# Redesigning a small helical binder against a DUF3145 domain-containing protein, one mutation at a time

The target is a DUF3145 domain-containing protein from Actinomycetes, and the binder is an 80-residue minibinder.

Target sequence: MTQGVLYVHSAPRALTPHIEWAASGVLSVPARIRWEDQPVGRGLQRAEMTWRGREDTGARLVSALRGMHEVRFEVTQESTAAVDGARWSCTPELGIHHAATDHAGNIVLTEDHVRGCMERAGDDPAALRRELGIALGSPWDEDLEIYRHAGEGVPMRWLHRVS

Starting binder sequence: QSVRERFRRYMARMYEAFYEYLKDSGGGDDAFEFVEQFLELFLESADRYTEEDAERFLRYYRRSFRLWFAFLRELIRERR

Here is the predicted structure of the unmutated complex.
Amino acid sequence: MTQGVLYVHSAPRALTPHIEWAASGVLSVPARIRWEDQPVGRGLQRAEMTWRGREDTGARLVSALRGMHEVRFEVTQESTAAVDGARWSCTPELGIHHAATDHAGNIVLTEDHVRGCMERAGDDPAALRRELGIALGSPWDEDLEIYRHAGEGVPMRWLHRVS
Amino acid sequence: QSVRERFRRYMARMYEAFYEYLKDSGGGDDAFEFVEQFLELFLESADRYTEEDAERFLRYYRRSFRLWFAFLRELIRERR
Repeated sequence: MTQGVLYVHSAPRALTPHIEWAASGVLSVPARIRWEDQPVGRGLQRAEMTWRGREDTGARLVSALRGMHEVRFEVTQESTAAVDGARWSCTPELGIHHAATDHAGNIVLTEDHVRGCMERAGDDPAALRRELGIALGSPWDEDLEIYRHAGEGVPMRWLHRVS
Repeated sequence: QSVRERFRRYMARMYEAFYEYLKDSGGGDDAFEFVEQFLELFLESADRYTEEDAERFLRYYRRSFRLWFAFLRELIRERR
């Protein structure tokens, strides 16, 4: 058994029932998610929910939610003695980023993954930075940052990125 | 056709399917709790839906019904 967090950073309000149903099905318990307004846009909601389940729960949550266009979400899963921790991020523009995590929640990359980034980048340092950034999930983090901090005194530059 | 009428029609279909299944399977209190929570969510949401919200909801209705109903079946089997 392991545990983790489902973060729904943004969902149209009409999709929140579908998200709750998917989570309840994966978790095998009634999941009543506490939704709050997402100020980035009209009619958007956000939530976070801790969960406990089997070591395949994080992947099953991602699979259940990924088919819903317009939903931006993140799933974290803690490591066990048998299985590494994991983090998934999903946005409509970028799809799914998935990486293993250590006990502190840091993303870890395998040797083969890093070597693959180097091979694809060749002799181009900018391409290498881009490949490693993708491997670490930086584009997803950039897209999600506005949604994570909304309602904390939103800067005007965040509005430019949303529009 | 009004936003509420469209939701009521789809809710009625889902409610009837779940009710018939629970009746025939002998589902326990936990299974009825899932169905009640499901319906409460619909009722709370339907009051605030625009036409655009209704379109978004209905886009995923069939997928969610299949997943949820398959899960409900599995849940009842595991508890026996």

The structures and the binding outcomes below all come from computer models of the two proteins together; none of them has been measured.

1. S64A: predicted to be a much worse binder. S64 sits on the binder's third helix, where its side chain hydrogen-bonds to the target's H18 and also rests against H18 and W21. Alanine is similar in size but has no hydroxyl, so it cannot make that hydrogen bond. With A64 in place, the model no longer settles on a convincing way for the two proteins to dock. The likely reason is the lost polar contact with H18, since so little else about the side chain changes. The baseline keeps S64.

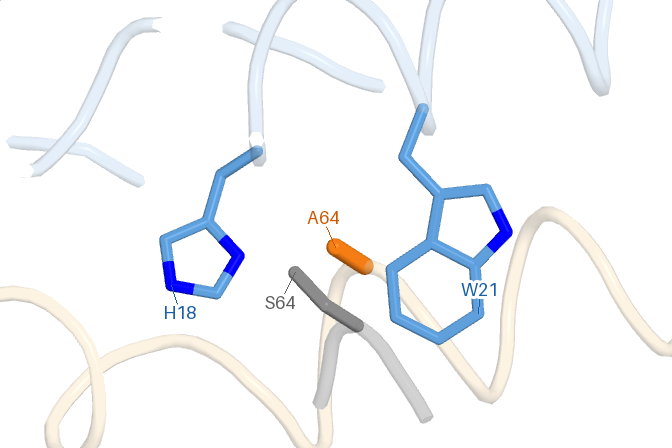
Close-up of S64A, with the old side chain in gray, the new one in orange and the target's H18 and W21 in blue. The close-ups each come from a single predicted structure, whose polar contacts are dashed; the text follows the consensus of the predictions, so the two can differ.

2. D53E, binder against the target: a large predicted regression from the baseline. D53 is near the start of helix 3, where it forms a salt bridge with the target's R13 and lies against R13 and A14. Glutamate carries the same negative charge on a side chain one carbon longer. Even so, the modeled complex loses its defined arrangement. Charge alone therefore does not seem to be enough here, and the extra length is probably what this spot fails to accommodate. D53 stays in the baseline.

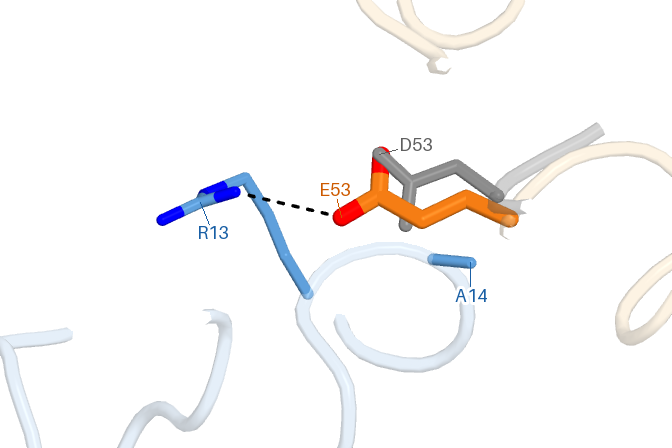
Close-up of D53E beside the target's R13 and A14.

3. Regarding the target, the W68S variant is predicted to be a much worse binder than the baseline. W68 lies toward the far end of helix 3, and its broad aromatic side chain covers the target's W21 and S24. Serine is small and polar, with very little surface to offer a tryptophan. No dependable docked arrangement comes out of the model for S68. The inference is that this position has to supply bulk against W21, which serine cannot do. The baseline is unchanged, with W68 in place.

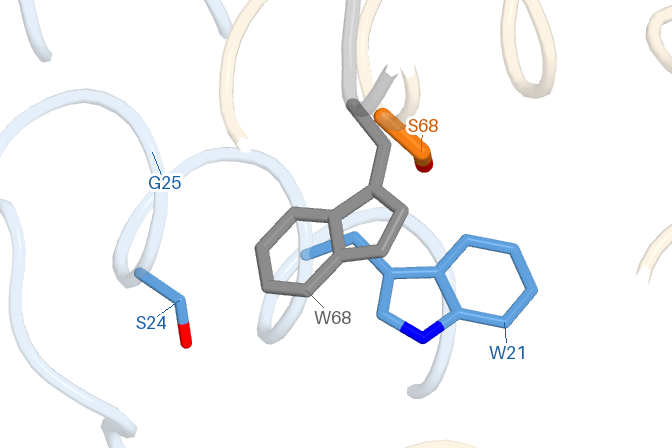
Close-up of W68S, laid onto the earlier design's pose, with the target's W21, S24 and G25.

4. Following E40K, this binder is predicted to bind the target much more weakly. E40 is on helix 2, and its negative charge pairs with the positive charge of the target's R32, a loop residue. In the starting interface the binder's E44 forms a salt bridge with R32 as well. Lysine reverses the charge at position 40, so an attraction becomes a likely repulsion. The model cannot place the K40 variant on the target with any certainty, and that charge clash is the simplest explanation. E40 remains.

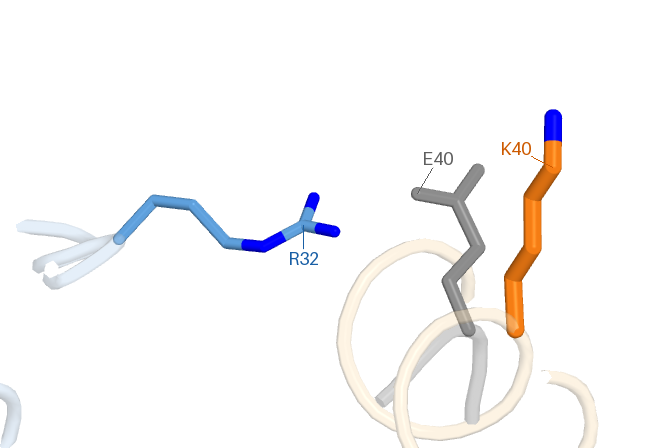
Close-up of E40K, laid onto the earlier design's pose, with the target's R32.

5. When Y60W is modeled, the complex with the target is predicted to be strongly destabilized. Y60, in the middle of helix 3, touches the target's L15, H18 and M68, and its side chain hydrogen-bonds to the backbone of H69. Tryptophan is also aromatic, but it is larger and lacks tyrosine's hydroxyl. The docked arrangement is lost in the model. Tyrosine probably suits this crowded spot in both size and polarity, though one variant cannot say which matters more. The baseline keeps Y60.

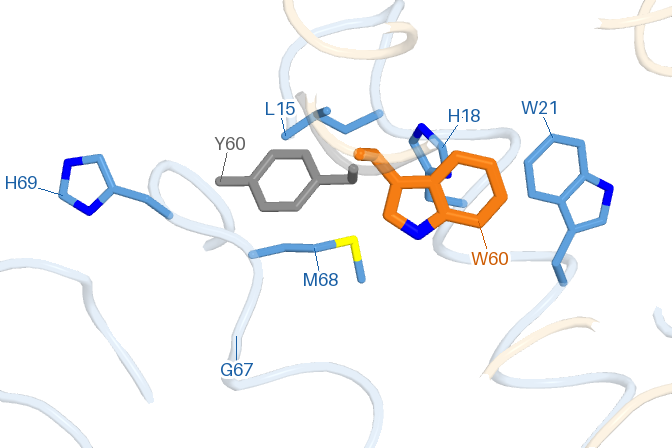
Close-up of Y60W, laid onto the earlier design's pose, with the target's L15, H18, W21, G67, M68 and H69.

6. Q37Y: predicted to be a better binder. Q37 is on helix 2, where its only listed contact is with the target's P30. Tyrosine keeps that contact and adds several: it lies against R32, and its side chain hydrogen-bonds to E20 and to the backbone of R32. Nearby, the binder's L41 also comes into contact with the target's W21. A plausible reading is that tyrosine's ring and hydroxyl together let one residue make both greasy and polar contacts. Y37 enters the baseline and is carried into the next round.

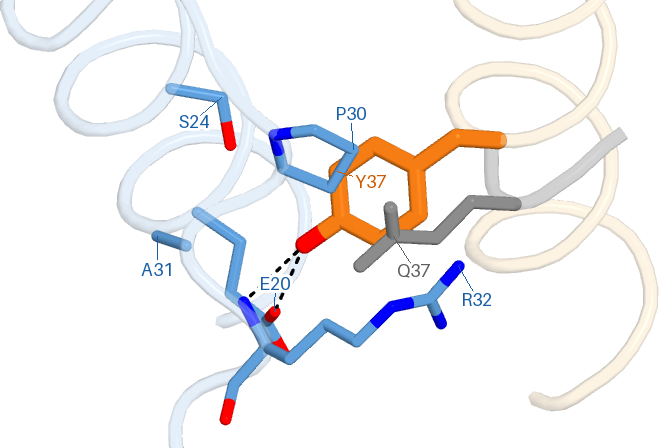
Close-up of Q37Y with the target's E20, S24, P30, A31 and R32.

7. Y61L, binder against the target: a large predicted regression from the baseline. Y61 is on helix 3, at the margin of the interface, with only a slight contact to the target's H18. Leucine is greasy too, but it has neither the aromatic ring nor the hydroxyl. The model finds no trustworthy placement for this variant. So large a drop is surprising for a residue that touches the target so little, and the contacts do not explain it. Y61 stays.

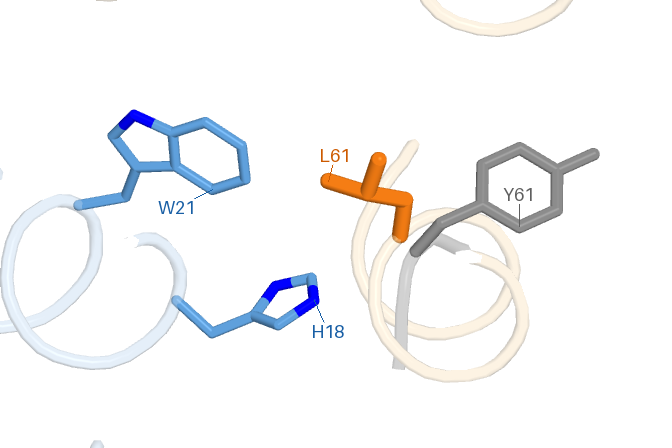
Close-up of Y61L, laid onto the earlier design's pose, with the target's H18 and W21.

8. Regarding the target, the F57Y variant is predicted to be a much worse binder than the baseline. F57 is on helix 3, with its ring against the target's P17, H18 and W21, while its own backbone hydrogen-bonds to H18. Tyrosine keeps the ring and adds a hydroxyl. That one polar group coincides with the loss of any well-defined complex in the model. It may be that the hydroxyl is poorly tolerated among these mostly greasy neighbors. The baseline still has F57.

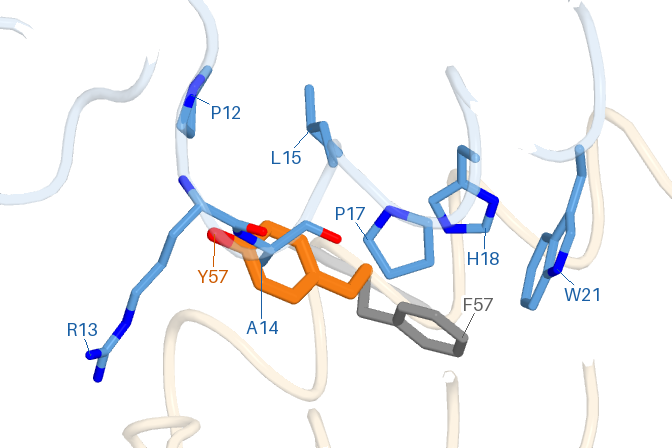
Close-up of F57Y, laid onto the earlier design's pose, with the target's P12, R13, A14, L15, P17, H18 and W21.

9. Following F42K, this binder is predicted to bind the target much more weakly. F42 is on helix 2, and its aromatic ring lies against the target's W21. Lysine replaces that ring with a flexible chain ending in a positive charge. The modeled pair no longer shows a reliable way of fitting together. Swapping a greasy aromatic contact for a charged group is the probable cause, because W21 offers a large, mainly nonpolar surface. F42 is retained.

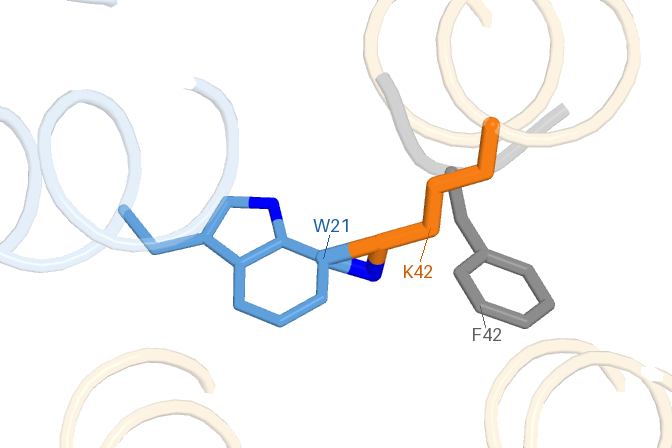
Close-up of F42K with the target's W21.

10. When F57L is modeled, the complex with the target is predicted to be strongly destabilized. This round returns to the phenylalanine on helix 3 that touches the target's P17, H18 and W21 and hydrogen-bonds to H18 through its backbone. Leucine is still greasy, but it is smaller and not aromatic. Again the model gives no clear docked complex. Taken with F57Y, this suggests the position is specific: it seems to want the aromatic ring, and to want it without a hydroxyl. The baseline keeps F57.

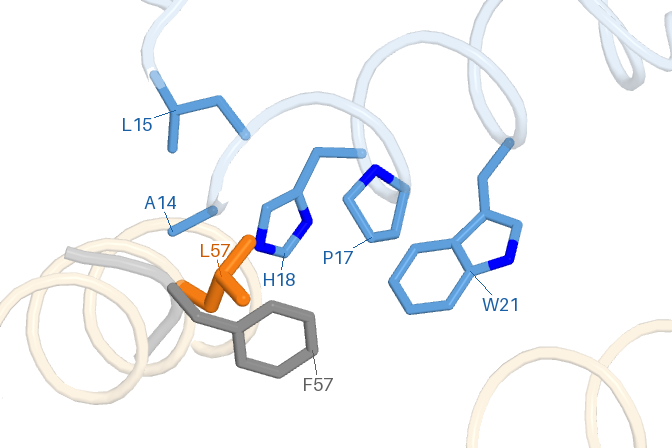
Close-up of F57L, laid onto the earlier design's pose, with the target's A14, L15, P17, H18 and W21.

11. F38M: predicted to bring about no real change in binding. F38 is on helix 2, in contact with the target's W21 through its side chain and hydrogen-bonded to W21 through its backbone. Methionine keeps both interactions and reaches S24 as well, while the binder's L41 loses its contact with W21. Methionine is also large and greasy, so it can plausibly stand in for phenylalanine here. With no predicted gain, the mutation is not carried forward and F38 stays.

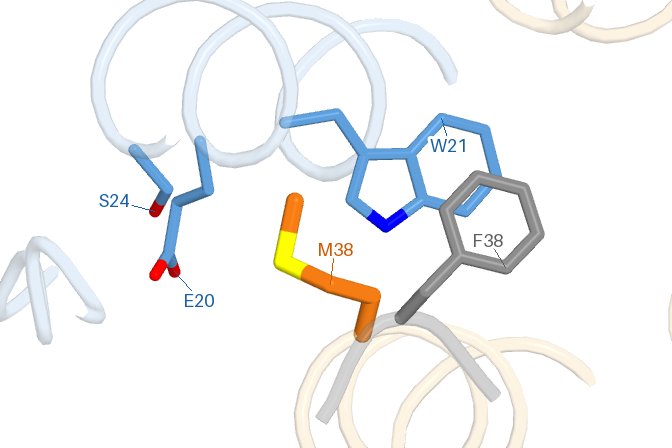
Close-up of F38M with the target's E20, W21 and S24.

12. F38Q, binder against the target: a predicted regression from the baseline. Glutamine still touches the target's W21, and its side chain hydrogen-bonds to it in place of the earlier backbone bond. The surroundings suffer, however. Y37 loses its hydrogen bond to the backbone of R32, and L41 loses its contact with W21. The L41 loss also appears with F38M, which costs nothing overall, so the disturbed Y37 bond is the likelier reason for the decline. F38 stays in the baseline.

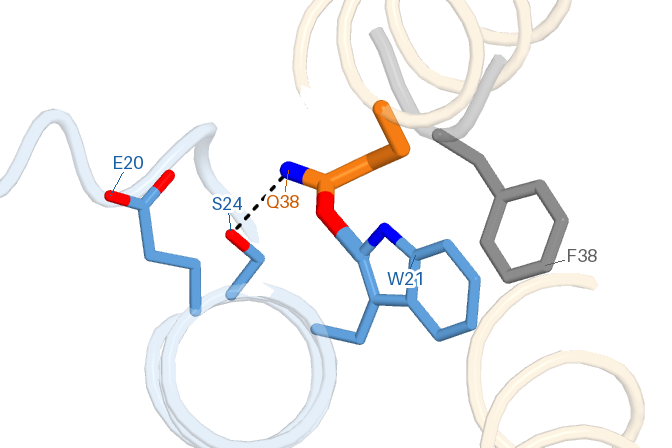
Close-up of F38Q with the target's E20, W21 and S24.

13. Regarding the target, the F71M variant is predicted to be about as good a binder as the baseline. F71 is near the end of helix 3, where it rests against the target's G25. Methionine makes the same contact. Both side chains are sizable and nonpolar, which probably explains why one can replace the other against a glycine that has no side chain of its own. The baseline keeps F71.

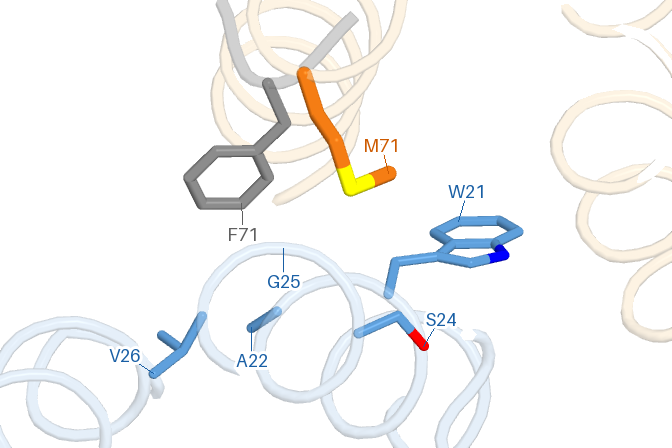
Close-up of F71M with the target's W21, A22, S24, G25 and V26.

14. Following F38S, this binder is predicted to bind the target about as strongly as before. Serine is much smaller than phenylalanine and polar. It still touches the target's W21, but the backbone hydrogen bond to W21 is no longer present. One might expect a cost from losing both the ring and that bond, yet the prediction shows none, and the contacts do not say why. It does suggest that a large greasy side chain is not essential at position 38. F38 nevertheless remains in the baseline.

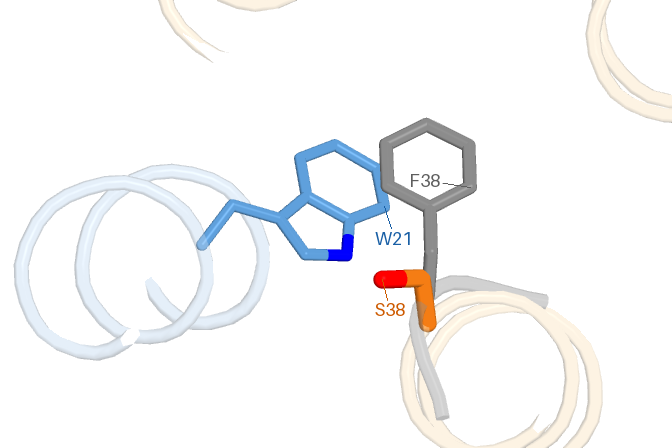
Close-up of F38S with the target's W21.

15. When R48S is modeled, the complex with the target is predicted to be stabilized. R48 is at the end of helix 2, and its backbone hydrogen-bonds to the target's R13. With serine, the hydrogen bond to R13 comes from the side chain instead. The mutation also removes a positive charge from beside a positively charged target residue, so reduced repulsion is a reasonable explanation for the gain. S48 joins Y37 in the baseline.

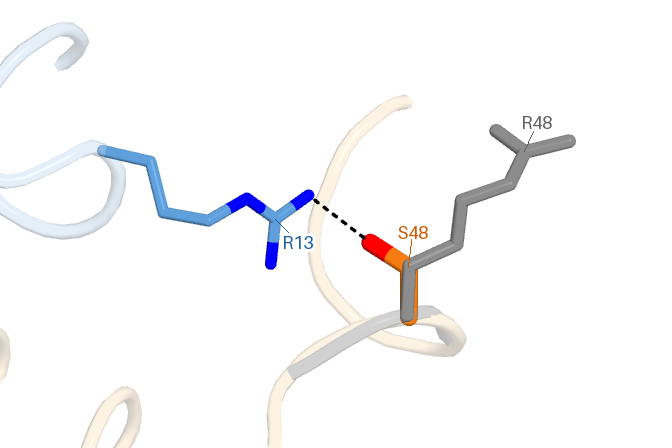
Close-up of R48S with the target's R13.

16. Y49R: predicted to be a much worse binder. Y49 sits in the loop between helices 2 and 3, with its aromatic side chain against the target's A14. Arginine is long and positively charged, and the model does not arrive at a believable complex with it. A charged group is a poor match for a small nonpolar residue such as A14, and R13 next door is positive too, so the added charge is the likely problem. Y49 stays in the baseline.

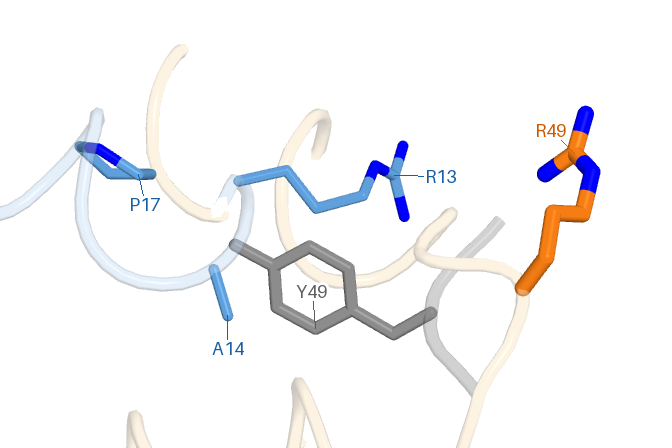
Close-up of Y49R, laid onto the earlier design's pose, with the target's R13, A14 and P17.

17. Y61F, binder against the target: no real change predicted from the baseline. Phenylalanine differs from tyrosine only in lacking the hydroxyl, and it keeps the same slight contact with the target's H18. Elsewhere, the binder's L41 loses its contact with P17, at no evident cost. Because F61 is tolerated and L61 is not, the aromatic ring appears to matter at this position and the hydroxyl does not. The baseline keeps Y61.

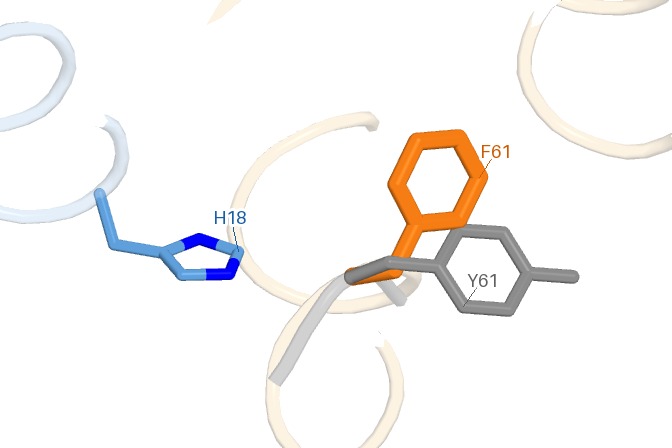
Close-up of Y61F with the target's H18.

18. Regarding the target, the W68Y variant is predicted to be a better binder than the baseline. Tyrosine keeps the contact with the target's W21 but gives up the one with S24. Fewer contacts would not normally suggest a gain, so the contacts do not account for this one. Set beside W68S, the result fits a position that needs an aromatic ring facing W21 but not the full size of tryptophan. Y68 is taken into the baseline.

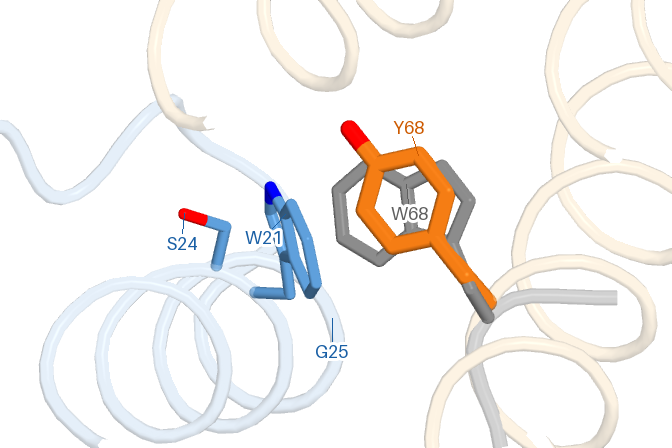
Close-up of W68Y with the target's W21, S24 and G25.

The best design overall is therefore the starting binder with Q37Y, R48S and W68Y, and it is predicted to bind far better than the start.

Final binder sequence: QSVRERFRRYMARMYEAFYEYLKDSGGGDDAFEFVEYFLELFLESADSYTEEDAERFLRYYRRSFRLYFAFLRELIRERR

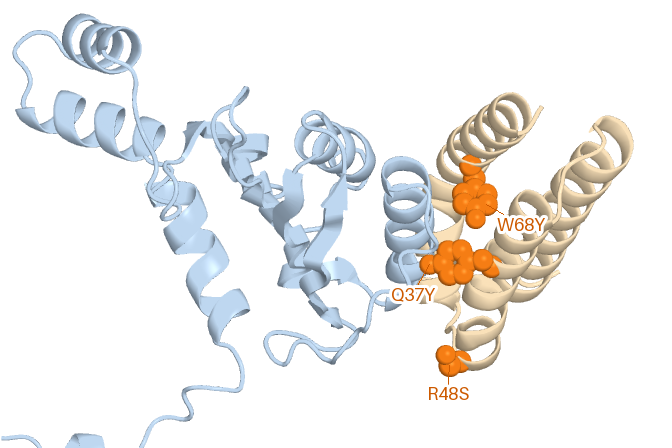
The whole final complex, with the target in pale blue, the binder in pale orange and the side chains that differ from the start as orange spheres.

What does this target want from a binder? The predictions favor an aromatic, mostly greasy surface around the target's W21 and H18, framed by well-placed charges and hydrogen bonds. On helix 3, position 57 favors phenylalanine specifically, and position 60 favors tyrosine over tryptophan. Position 68 needs an aromatic ring, with tyrosine preferred to tryptophan and serine a poor choice. Position 61 accepts tyrosine or phenylalanine but not leucine, for reasons the contacts leave open. Position 64 favors serine, whose hydroxyl can bond to H18.

On helix 2, position 42 favors phenylalanine over lysine against W21, and position 37 favors a tyrosine that can reach E20, P30 and R32. Positions 38 and 71 are more forgiving: methionine serves about as well as phenylalanine at both, and serine is also tolerated at 38, though glutamine there is predicted to be worse.

Charge needs care at both ends of the site. The target's R32 favors a negative residue at position 40. Its R13 favors aspartate at 53, with the longer glutamate disfavored, and serine rather than arginine at 48. Next to A14, position 49 favors tyrosine over arginine. The things to avoid are positive charges facing R13 or R32, lysine against W21, and the assumption that a similar side chain will do: D53E and F57Y are small changes with large predicted costs.